# Editing an antibody Fv against an LprI-like lysozyme inhibitor domain

The surface covered by this antibody was a helical face of a lysozyme inhibitor LprI-like N-terminal domain-containing protein from Enterobacterales. It combined a methionine-rich hydrophobic patch with a tyrosine, two histidines and several charged side chains.

Target: MKKILIICLFSFAVSAREECNTITSSDQAHLCSFQKKDEISARLNKEYHLYINEIKKSYSSDVKLGNKLLDKVHLAQSEWMAYMNASCDIYAFQIEENSKSHTLAINHCVSEMSEKRIKEIAKMIENI

Starting Fv: VH: EVQLVESGGGLVQPGGSLRLSCAASGFTFSIYGMNWVRQAPGKGLEWVGQISTKANSYTTHYAESVKGRFTISRDDSKNSLYLQMNSLKTEDTAVYYCARIPYFPSPTDGYWGQGTTVTVSS VL: DIVMTQTPLSLSVTPGQPASISCKSSQSLLNFFGQNLLNWVLQKPGQSPQRLIYEASYRDSGVPDRFSGSGSGTDFTLKISRVEAEDVGVYYCMQSKSLFTFGQGTKLEIK

Backbone model:
Amino acid sequence: MKKILIICLFSFAVSAREECNTITSSDQAHLCSFQKKDEISARLNKEYHLYINEIKKSYSSDVKLGNKLLDKVHLAQSEWMAYMNASCDIYAFQIEENSKSHTLAINHCVSEMSEKRIKEIAKMIENI
Amino acid sequence: EVQLVESGGGLVQPGGSLRLSCAASGFTFSIYGMNWVRQAPGKGLEWVGQISTKANSYTTHYAESVKGRFTISRDDSKNSLYLQMNSLKTEDTAVYYCARIPYFPSPTDGYWGQGTTVTVSS
Amino acid sequence: DIVMTQTPLSLSVTPGQPASISCKSSQSLLNFFGQNLLNWVLQKPGQSPQRLIYEASYRDSGVPDRFSGSGSGTDFTLKISRVEAEDVGVYYCMQSKSLFTFGQGTKLEIK
Repeated sequence: MKKILIICLFSFAVSAREECNTITSSDQAHLCSFQKKDEISARLNKEYHLYINEIKKSYSSDVKLGNKLLDKVHLAQSEWMAYMNASCDIYAFQIEENSKSHTLAINHCVSEMSEKRIKEIAKMIENI
Repeated sequence: EVQLVESGGGLVQPGGSLRLSCAASGFTFSIYGMNWVRQAPGKGLEWVGQISTKANSYTTHYAESVKGRFTISRDDSKNSLYLQMNSLKTEDTAVYYCARIPYFPSPTDGYWGQGTTVTVSS
Repeated sequence: DIVMTQTPLSLSVTPGQPASISCKSSQSLLNFFGQNLLNWVLQKPGQSPQRLIYEASYRDSGVPDRFSGSGSGTDFTLKISRVEAEDVGVYYCMQSKSLFTFGQGTKLEIK
């Protein structure tokens, strides 16, 4: 039962990307906020992996120094995620936690903060 | 170079106790969660447990098969991970690996030690 | 607990031919951020395990591009486009969404 529901949500999410070009209902807005958040989160994940790989390339002749930098990058990303989660809880504080409006606010906040983080990481890549 | 070196394995009778150690080098040990994984002779890999970082209050989690009998601890000043094994059973016979298994949101490279062998036999 | 099921459990491949290993989880491995928390680990004969793939499809450093991972949710696949002699070993899928759980392993041999 749970497996079937999860699979159905996957299929629907993939199909719903094109359905989000025109939003006509609150249920559609709710679904599309997840799709946008997932898309931006995937872009952030790609940018982060690119940063890790560019560090490895740049420090291939001094792996010990590269690993020190990778440790700092690991810590920074972990702390950024914690900061983002806490910040989005503040953003949605006055909205009832079990409502679609609360979820939509969380997804919007995560999307906005993730978009900014993508730009920060892109800048860090340039400064290698 | 990242290294994880396990020690403390040996032969022990059922009901006995043993303490494994893992010495870490080549990375900032204190900022990574650490894991124990075991492999019984001729069998697959089985996760044993993990310990988080100081930032996450050193919380621990265990596989059901070892809960209540095994205790994971760490000493960040010595870059060391420990596994205290009590009330050992013949089913605990395995090679025990120390592992850094990266987790979202920062999936860095994973590292495994060479393993230490624990044999629980009459 | 999330149960991981691999098929096949054993695979014998002629060098240069493709290989494919399936992994199914009892629960979705998607996290809140849309990432699939599924890993592929290789244990070569007489060696300790090493990770090949993380987040379903990202190769670790130094892993040849003939290895590729795909899938989402509960169904995942590791493919080797051209099997080489050095690829011999046992392949495990491992979920990292809720603690860690390994599949049973798939032994890859050369014919």

All structures and outcomes below came from computation, and none was measured at the bench. HC and LC mark the binder's heavy and light chains, numbered sequentially rather than by an antibody scheme. Each design was built on the incumbent, meaning the best design so far, and compared with it.

## Design 1: HC Y32Q and LC F33T

HC Tyr32 in CDR-H1 hydrogen-bonded to target Asp71 and lay against His74, while LC Phe33 in CDR-L1 covered target Met81, Met84 and Val110. With glutamine and threonine in their places, predicted binding was greatly weakened relative to the incumbent.

No reliable pose emerged. Removing aromatic surface from two patches probably cost packing, but the edits' separate effects were unknown.

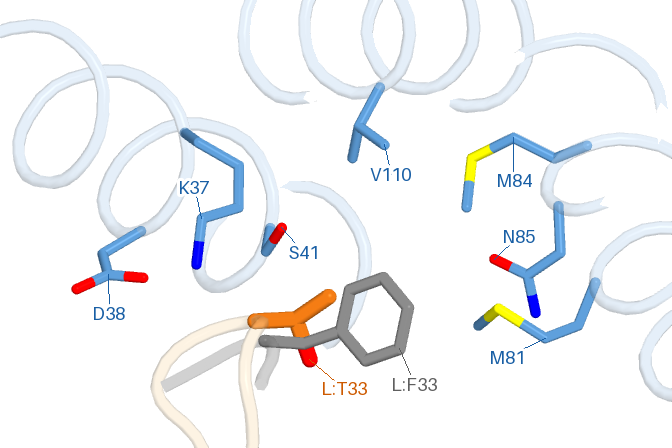
LC F33T laid onto the earlier pose near target Met81, Met84 and Val110, with the old side chain gray, the new one orange and target residues blue. Each close-up shows one of several predicted models, with close polar atoms joined by dashes; the text counts only contacts that most of the models share.

## Design 2: LC Y58R

LC Tyr58 in CDR-L2 rested against target His49. The takeaway for Y58R was that modelled binding deteriorated sharply.

The Fv could not be placed with confidence. Arginine may have been a poor substitute for a ring beside the histidine, particularly with the positive target Lys46 nearby.

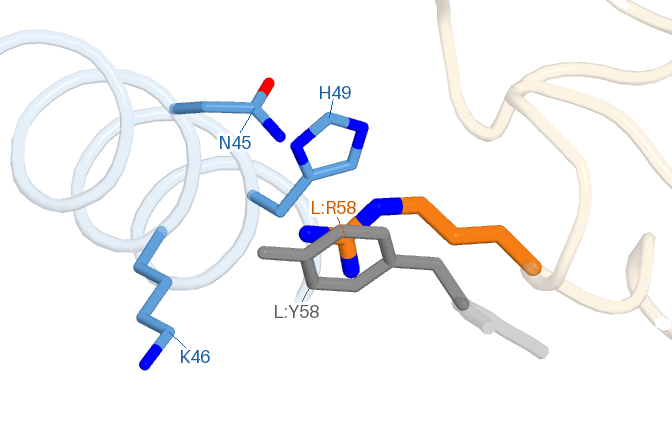
LC Y58R beside target Asn45, Lys46 and His49.

## Design 3: HC P107I

HC Pro107 in CDR-H3 sat against target Tyr48 and His49. When isoleucine went in, predicted affinity fell steeply.

There was no trustworthy pose to inspect. A bulky, beta-branched side chain may have crowded this part of the loop or changed its path.

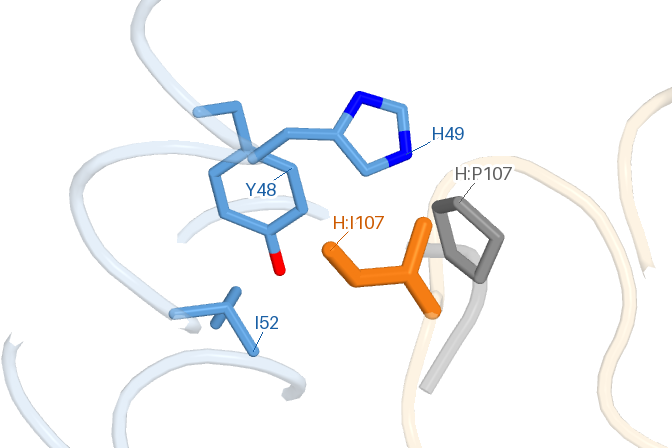
HC P107I near target Tyr48, His49 and Ile52.

## Design 4: HC I31E and LC E55Q

HC Ile31 in CDR-H1 touched target Asp71, His74 and Leu75, with a backbone hydrogen bond to His74. LC Glu55 in CDR-L2 hydrogen-bonded to target Asn45. Following both edits, the modelled complex showed severely impaired binding.

Its geometry was uncertain. A glutamate beside target Asp71 could have caused charge repulsion, though LC E55Q may also have contributed.

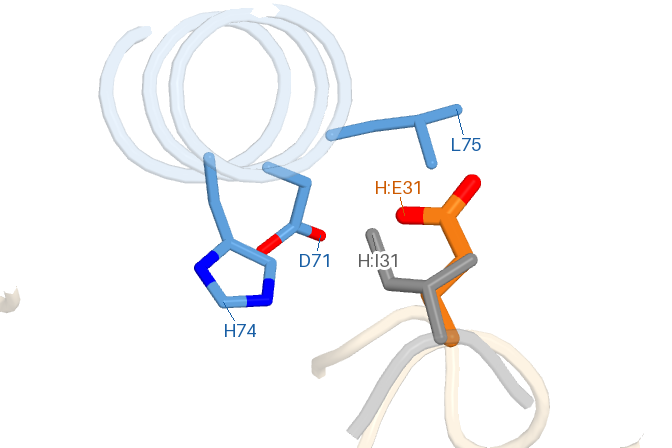
HC I31E laid onto the earlier pose beside target Asp71, His74 and Leu75.

## Design 5: HC S106W and LC Y58Q

HC Ser106 in CDR-H3 hydrogen-bonded to target Tyr48 and His74, and LC Tyr58 leaned on target His49. Substituting tryptophan and glutamine weakened predicted affinity drastically.

No convincing arrangement was found. Tryptophan was plausibly too large for the serine's space, and glutamine removed a ring contact. Either could have been responsible.

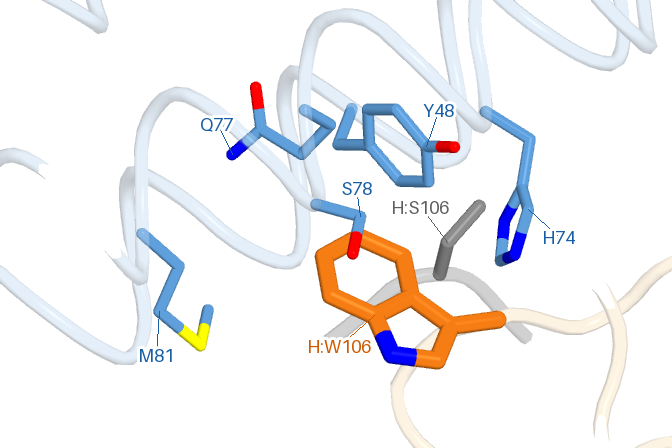
HC S106W among target Tyr48, His74, Gln77 and Met81.

## Design 6: HC F104W and HC T108I

In CDR-H3, HC Phe104 lay on target Met81, while HC Thr108 only grazed target His74. Introduced into the incumbent, tryptophan and isoleucine produced a gain in predicted binding, and both were carried forward.

HC Trp104 kept the Met81 contact and added a hydrogen bond to target Asn45. HC Ile108 nestled against target Ile52, Leu70 and His74. An indole offers a hydrogen-bond donor that a phenyl ring lacks, and isoleucine suits aliphatic neighbours, so either edit could have helped.

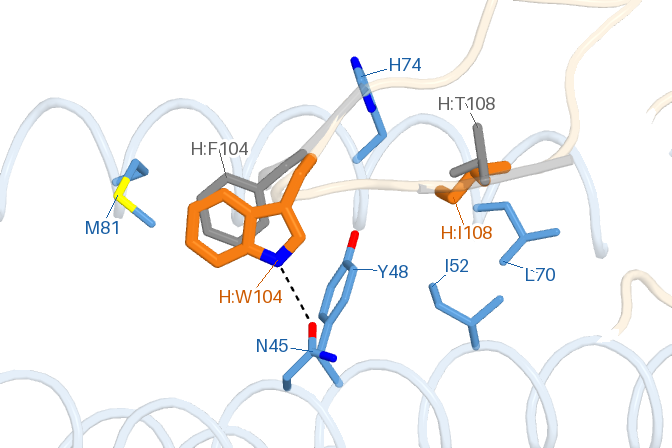
HC T108I and F104W with target Asn45, Ile52, Leu70, His74 and Met81.

## Design 7: HC P105K, HC S106T and LC F33N

HC Pro105 in CDR-H3 contacted target Gln77 and Met81, and HC Ser106 bonded to target Tyr48 and His74. LC Phe33 covered target Ser41, Met81, Met84 and Val110. The computed call on the three edits was much weaker binding than the incumbent's.

The pose was unresolved. Putting lysine and asparagine against the methionine patch was a likely liability, and the threonine's role could not be separated out.

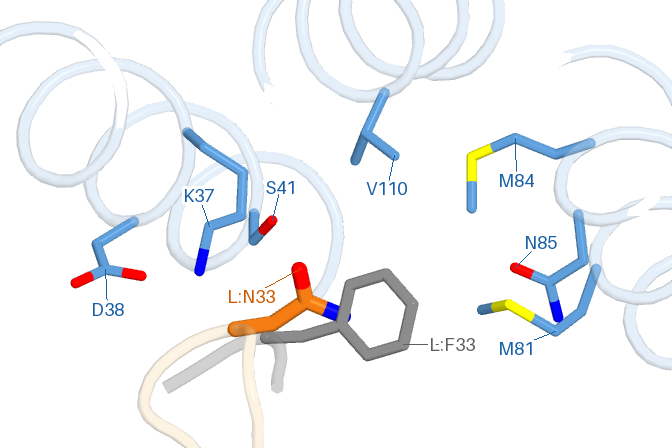
LC F33N laid onto the earlier pose near target Ser41, Met81, Met84 and Val110.

## Design 8: HC I31F, LC F33M and LC Y54F

HC Ile31 met target Asp71, His74 and Leu75, LC Phe33 occupied the methionine patch, and the framework residue LC Tyr54 touched target His49. With all three replaced by hydrophobic alternatives, predicted binding deteriorated badly.

HC Phe31 kept the backbone bond to target His74 but stopped packing against it. LC Met33 and Phe54 retained their predecessors' partners. Elsewhere, LC Phe32 traded packing on target Lys37 for Met81 and Met84, and HC Trp104 lost its bond to target Asn45. These shifts suggested an altered fit, but did not clearly explain so large a loss.

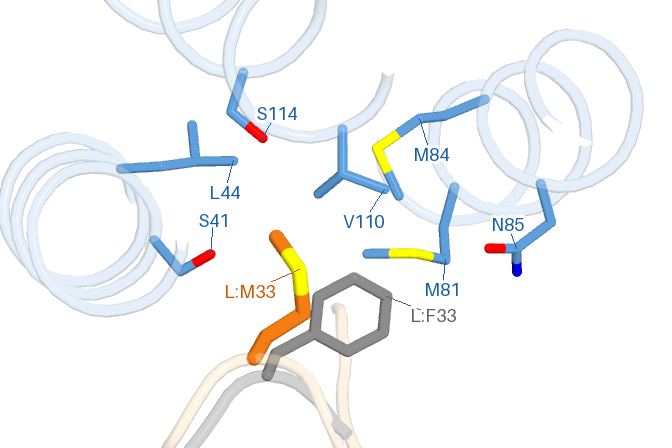
LC F33M near target Ser41, Met81, Met84 and Val110.

## Design 9: HC W104M

HC Trp104 bridged target Asn45 and Met81. When methionine took its place, expected affinity fell.

HC Met104 touched target Gln77, Ser78 and Met81 but made no bond to Asn45. The hydrogen bonds from HC Ile31 to target His74 and from HC Ser106 to target Tyr48 also disappeared, as did HC Pro105's contact with Met81. The rigid indole may have helped position its neighbours.

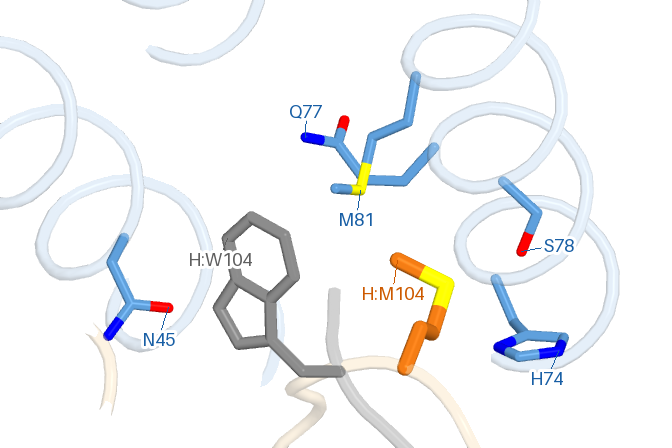
HC W104M with target Asn45, Gln77, Ser78 and Met81.

## Design 10: HC I31V

HC Ile31 lay across target Asp71, His74 and Leu75. Following its shortening to valine, the complex showed essentially unchanged predicted binding, and the incumbent kept isoleucine.

Valine preserved the backbone bond to His74 and the packing against His74 and Leu75. Only the Asp71 contact went, suggesting that it contributed little.

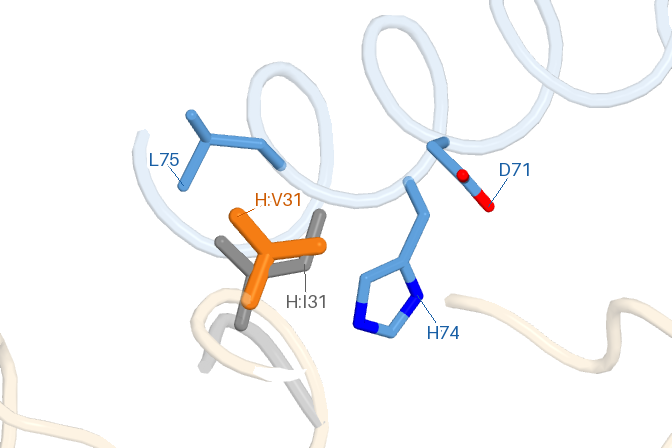
HC I31V beside target Asp71, His74 and Leu75.

## Design 11: LC Y54V

The ring of LC Tyr54 rested on target His49. Exchanging it for valine improved computed affinity, and this design became the incumbent.

Valine hardly reached His49. However, LC Ser61 now touched target Lys56 and HC Ser106 reached target Gln77, while HC Trp104 lost its bond to target Asn45 and HC Ile108 lost contact with target Leu70. A smaller framework residue may have let the Fv settle differently, though these mixed changes gave no clear explanation.

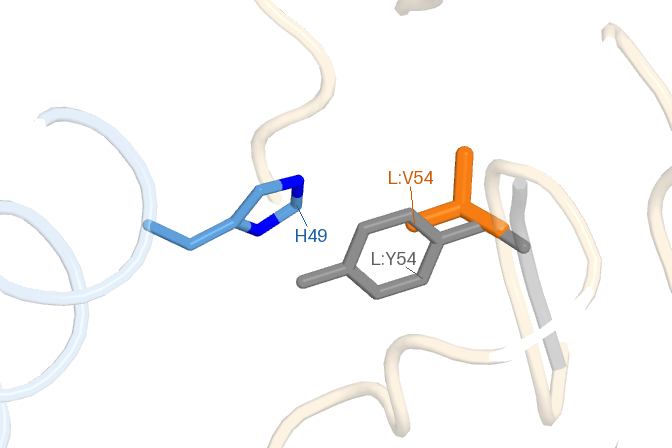
LC Y54V beside target His49.

## Design 12: HC P105Y and HC S106G

HC Pro105 touched target Met81, while HC Ser106 bonded to target Tyr48 and His74 and contacted Gln77. Introduced together, tyrosine and glycine produced a large loss in modelled binding.

No dependable pose resulted. Replacing proline while adding glycine probably loosened the loop, and the tyrosine may have been hard to accommodate.

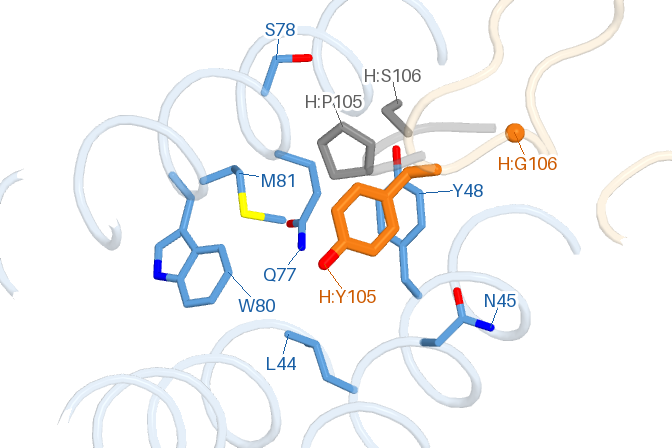
HC P105Y and S106G near target Tyr48, Gln77 and Met81.

## Design 13: HC P102L, HC P107G and LC G34A

HC Pro102 in CDR-H3 brushed target His74, HC Pro107 lay against target Tyr48 and His49, and LC Gly34 in CDR-L1 just reached target Asp38. The prediction for this trio was far weaker binding than the incumbent's.

The pose shifted. LC Ala34 packed against Asp38, but neither HC Leu102 nor HC Gly107 held a consistent target contact. HC Trp104 picked up target Leu44, Tyr48 and Gln77, while HC Thr28, Ile31 and Pro105 lost packing with target Asp71, His74 and Met81, respectively. Removing two prolines may have left CDR-H3 less able to hold its shape.

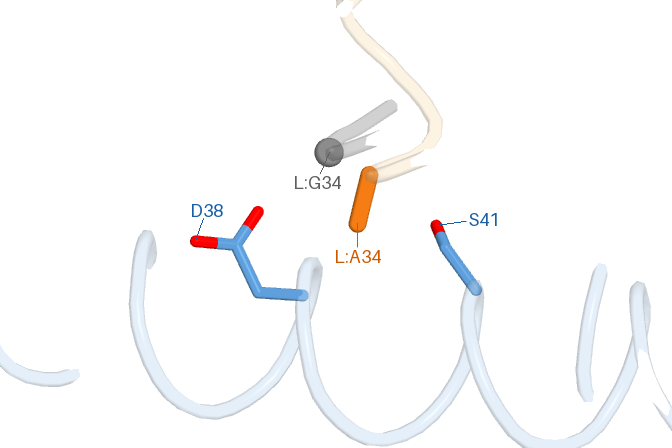
LC G34A near target Asp38 and Ser41.

## Design 14: HC W104F

In the incumbent, HC Trp104 packed against target Asn45 and Met81. On reverting it to phenylalanine, predicted binding deteriorated.

The smaller ring kept only Met81. HC Ser106 lost target Gln77, although LC Phe32 gained target Val110 and LC Phe33 gained target Ser41. Since the incumbent already lacked the Trp104 hydrogen bond to Asn45, tryptophan's advantage here probably lay in its size and shape.

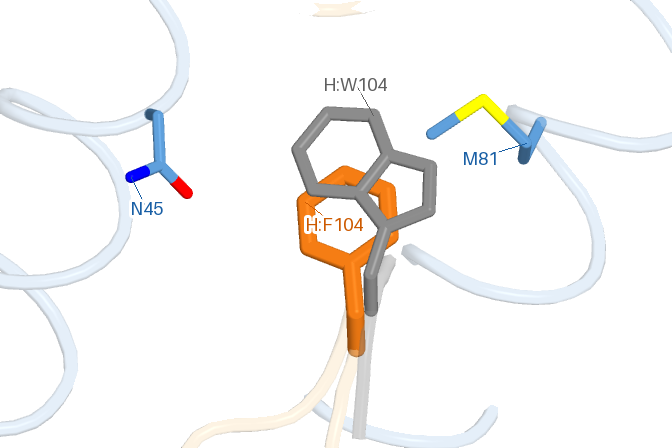
HC W104F with target Asn45 and Met81.

## Design 15: HC I31V and LC Y58R

HC Ile31 still contacted target Asp71, His74 and Leu75, and LC Tyr58 still met target His49. When valine and arginine went in, predicted affinity fell a long way.

The binding mode was uncertain. Arginine was the likelier cause, since in earlier backgrounds it had been damaging alone whereas valine had been neutral.

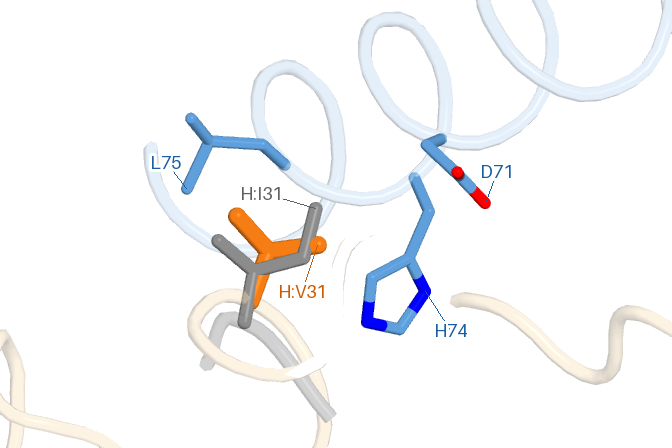
HC I31V near target Asp71, His74 and Leu75.

## Design 16: HC T53I, HC P107G and LC G34A

HC Thr53 in CDR-H2 had no stable contact with the target. HC Pro107 rested on target Tyr48 and His49, and LC Gly34 skimmed target Asp38. Following these edits, the modelled complex showed improved binding, and all three entered the incumbent.

The backbone of HC Gly107 hydrogen-bonded to target Lys56, and LC Ala34 packed against Asp38. HC Pro105 gained target Tyr48, His74 and Gln77 as HC Ser106 gave up its bonds to the first two. HC Ile53 made no lasting contact.

Glycine may have let the loop rearrange. Design 13 shared two of these edits, so the difference lay in keeping HC Pro102, adding HC Ile53, or both. Neither position needed much direct contact to be a candidate for that influence.

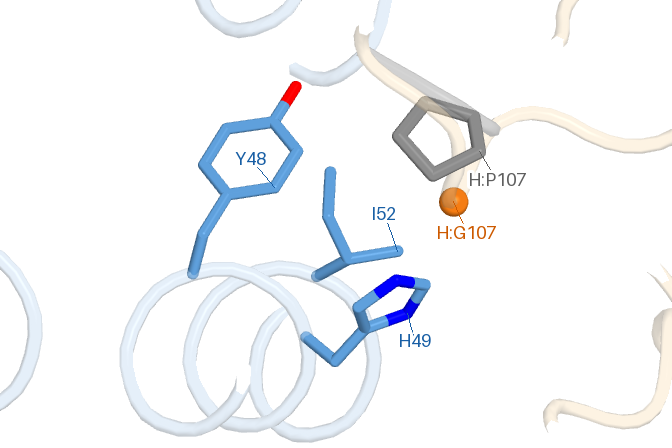
HC P107G near target Tyr48, His49 and Ile52.

## Design 17: HC I31R and LC Y58H

HC Ile31 now touched target Asp71 and Leu75, and LC Tyr58 remained on target His49. Arginine and histidine at these positions weakened predicted affinity severely.

No pose was reliable enough to interpret. Arginine might in principle pair with Asp71, but it probably suited Leu75 poorly, and histidine may not have reproduced tyrosine's packing.

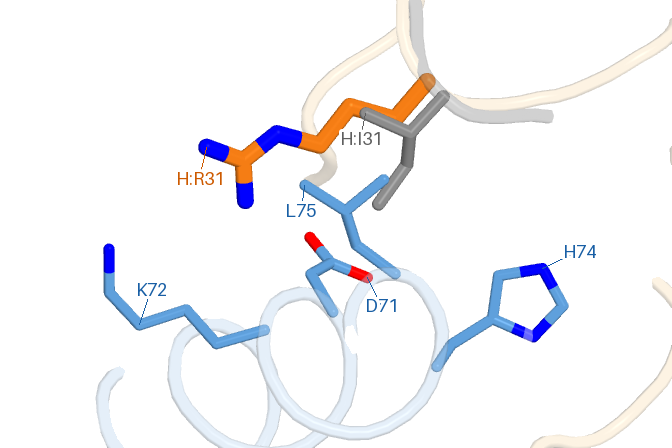
HC I31R laid onto the earlier pose near target Asp71, Lys72, His74 and Leu75.

## The final design

Design 16 was the best overall, with far better predicted binding than the start and a confidently modelled interface. It carried HC T53I, F104W, P107G and T108I, plus LC G34A and Y54V.

Final Fv: VH: EVQLVESGGGLVQPGGSLRLSCAASGFTFSIYGMNWVRQAPGKGLEWVGQISIKANSYTTHYAESVKGRFTISRDDSKNSLYLQMNSLKTEDTAVYYCARIPYWPSGIDGYWGQGTTVTVSS VL: DIVMTQTPLSLSVTPGQPASISCKSSQSLLNFFAQNLLNWVLQKPGQSPQRLIVEASYRDSGVPDRFSGSGSGTDFTLKISRVEAEDVGVYYCMQSKSLFTFGQGTKLEIK

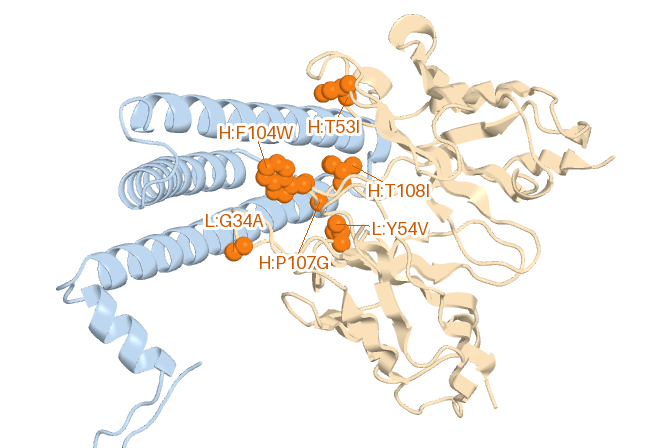
The whole final complex, with the target pale blue, the binder pale orange and side chains that differ from the start shown as orange spheres.

## What this target wanted from a binder

The predictions favored hydrophobic cover over target Met81, Met84 and Val110, supplied by HC Trp104 and LC Phe32 and Phe33. Tryptophan beat both phenylalanine and methionine in direct comparisons. The favored CDR-H3 also placed HC Pro105 against target Tyr48, His74 and Met81, and an aliphatic HC Ile108 against target Leu70.

Polar partners completed the modelled interface. HC Thr28 and Tyr32 bonded to target Asp71, and LC Gln35 and Glu55 to target Asn45. Target Lys56 formed a salt bridge with HC Asp109 and hydrogen bonds with LC Ser61 and the HC Gly107 backbone. None of these was tested alone.

Near target His49, the predictions favored tyrosine at LC 58 and the smaller valine at LC 54. Isoleucine or valine suited HC 31 beside target Leu75. Glycine at HC 107 and alanine at LC 34 were favored only in the design that also had HC Pro102 and Ile53.

The clearest things to avoid were arginine at LC 58 and isoleucine at HC 107. With less certainty, because the edits came in groups, the predictions also argued against charge at HC 31, polar residues at LC 33, and replacing HC Pro102, Pro105 or Ser106.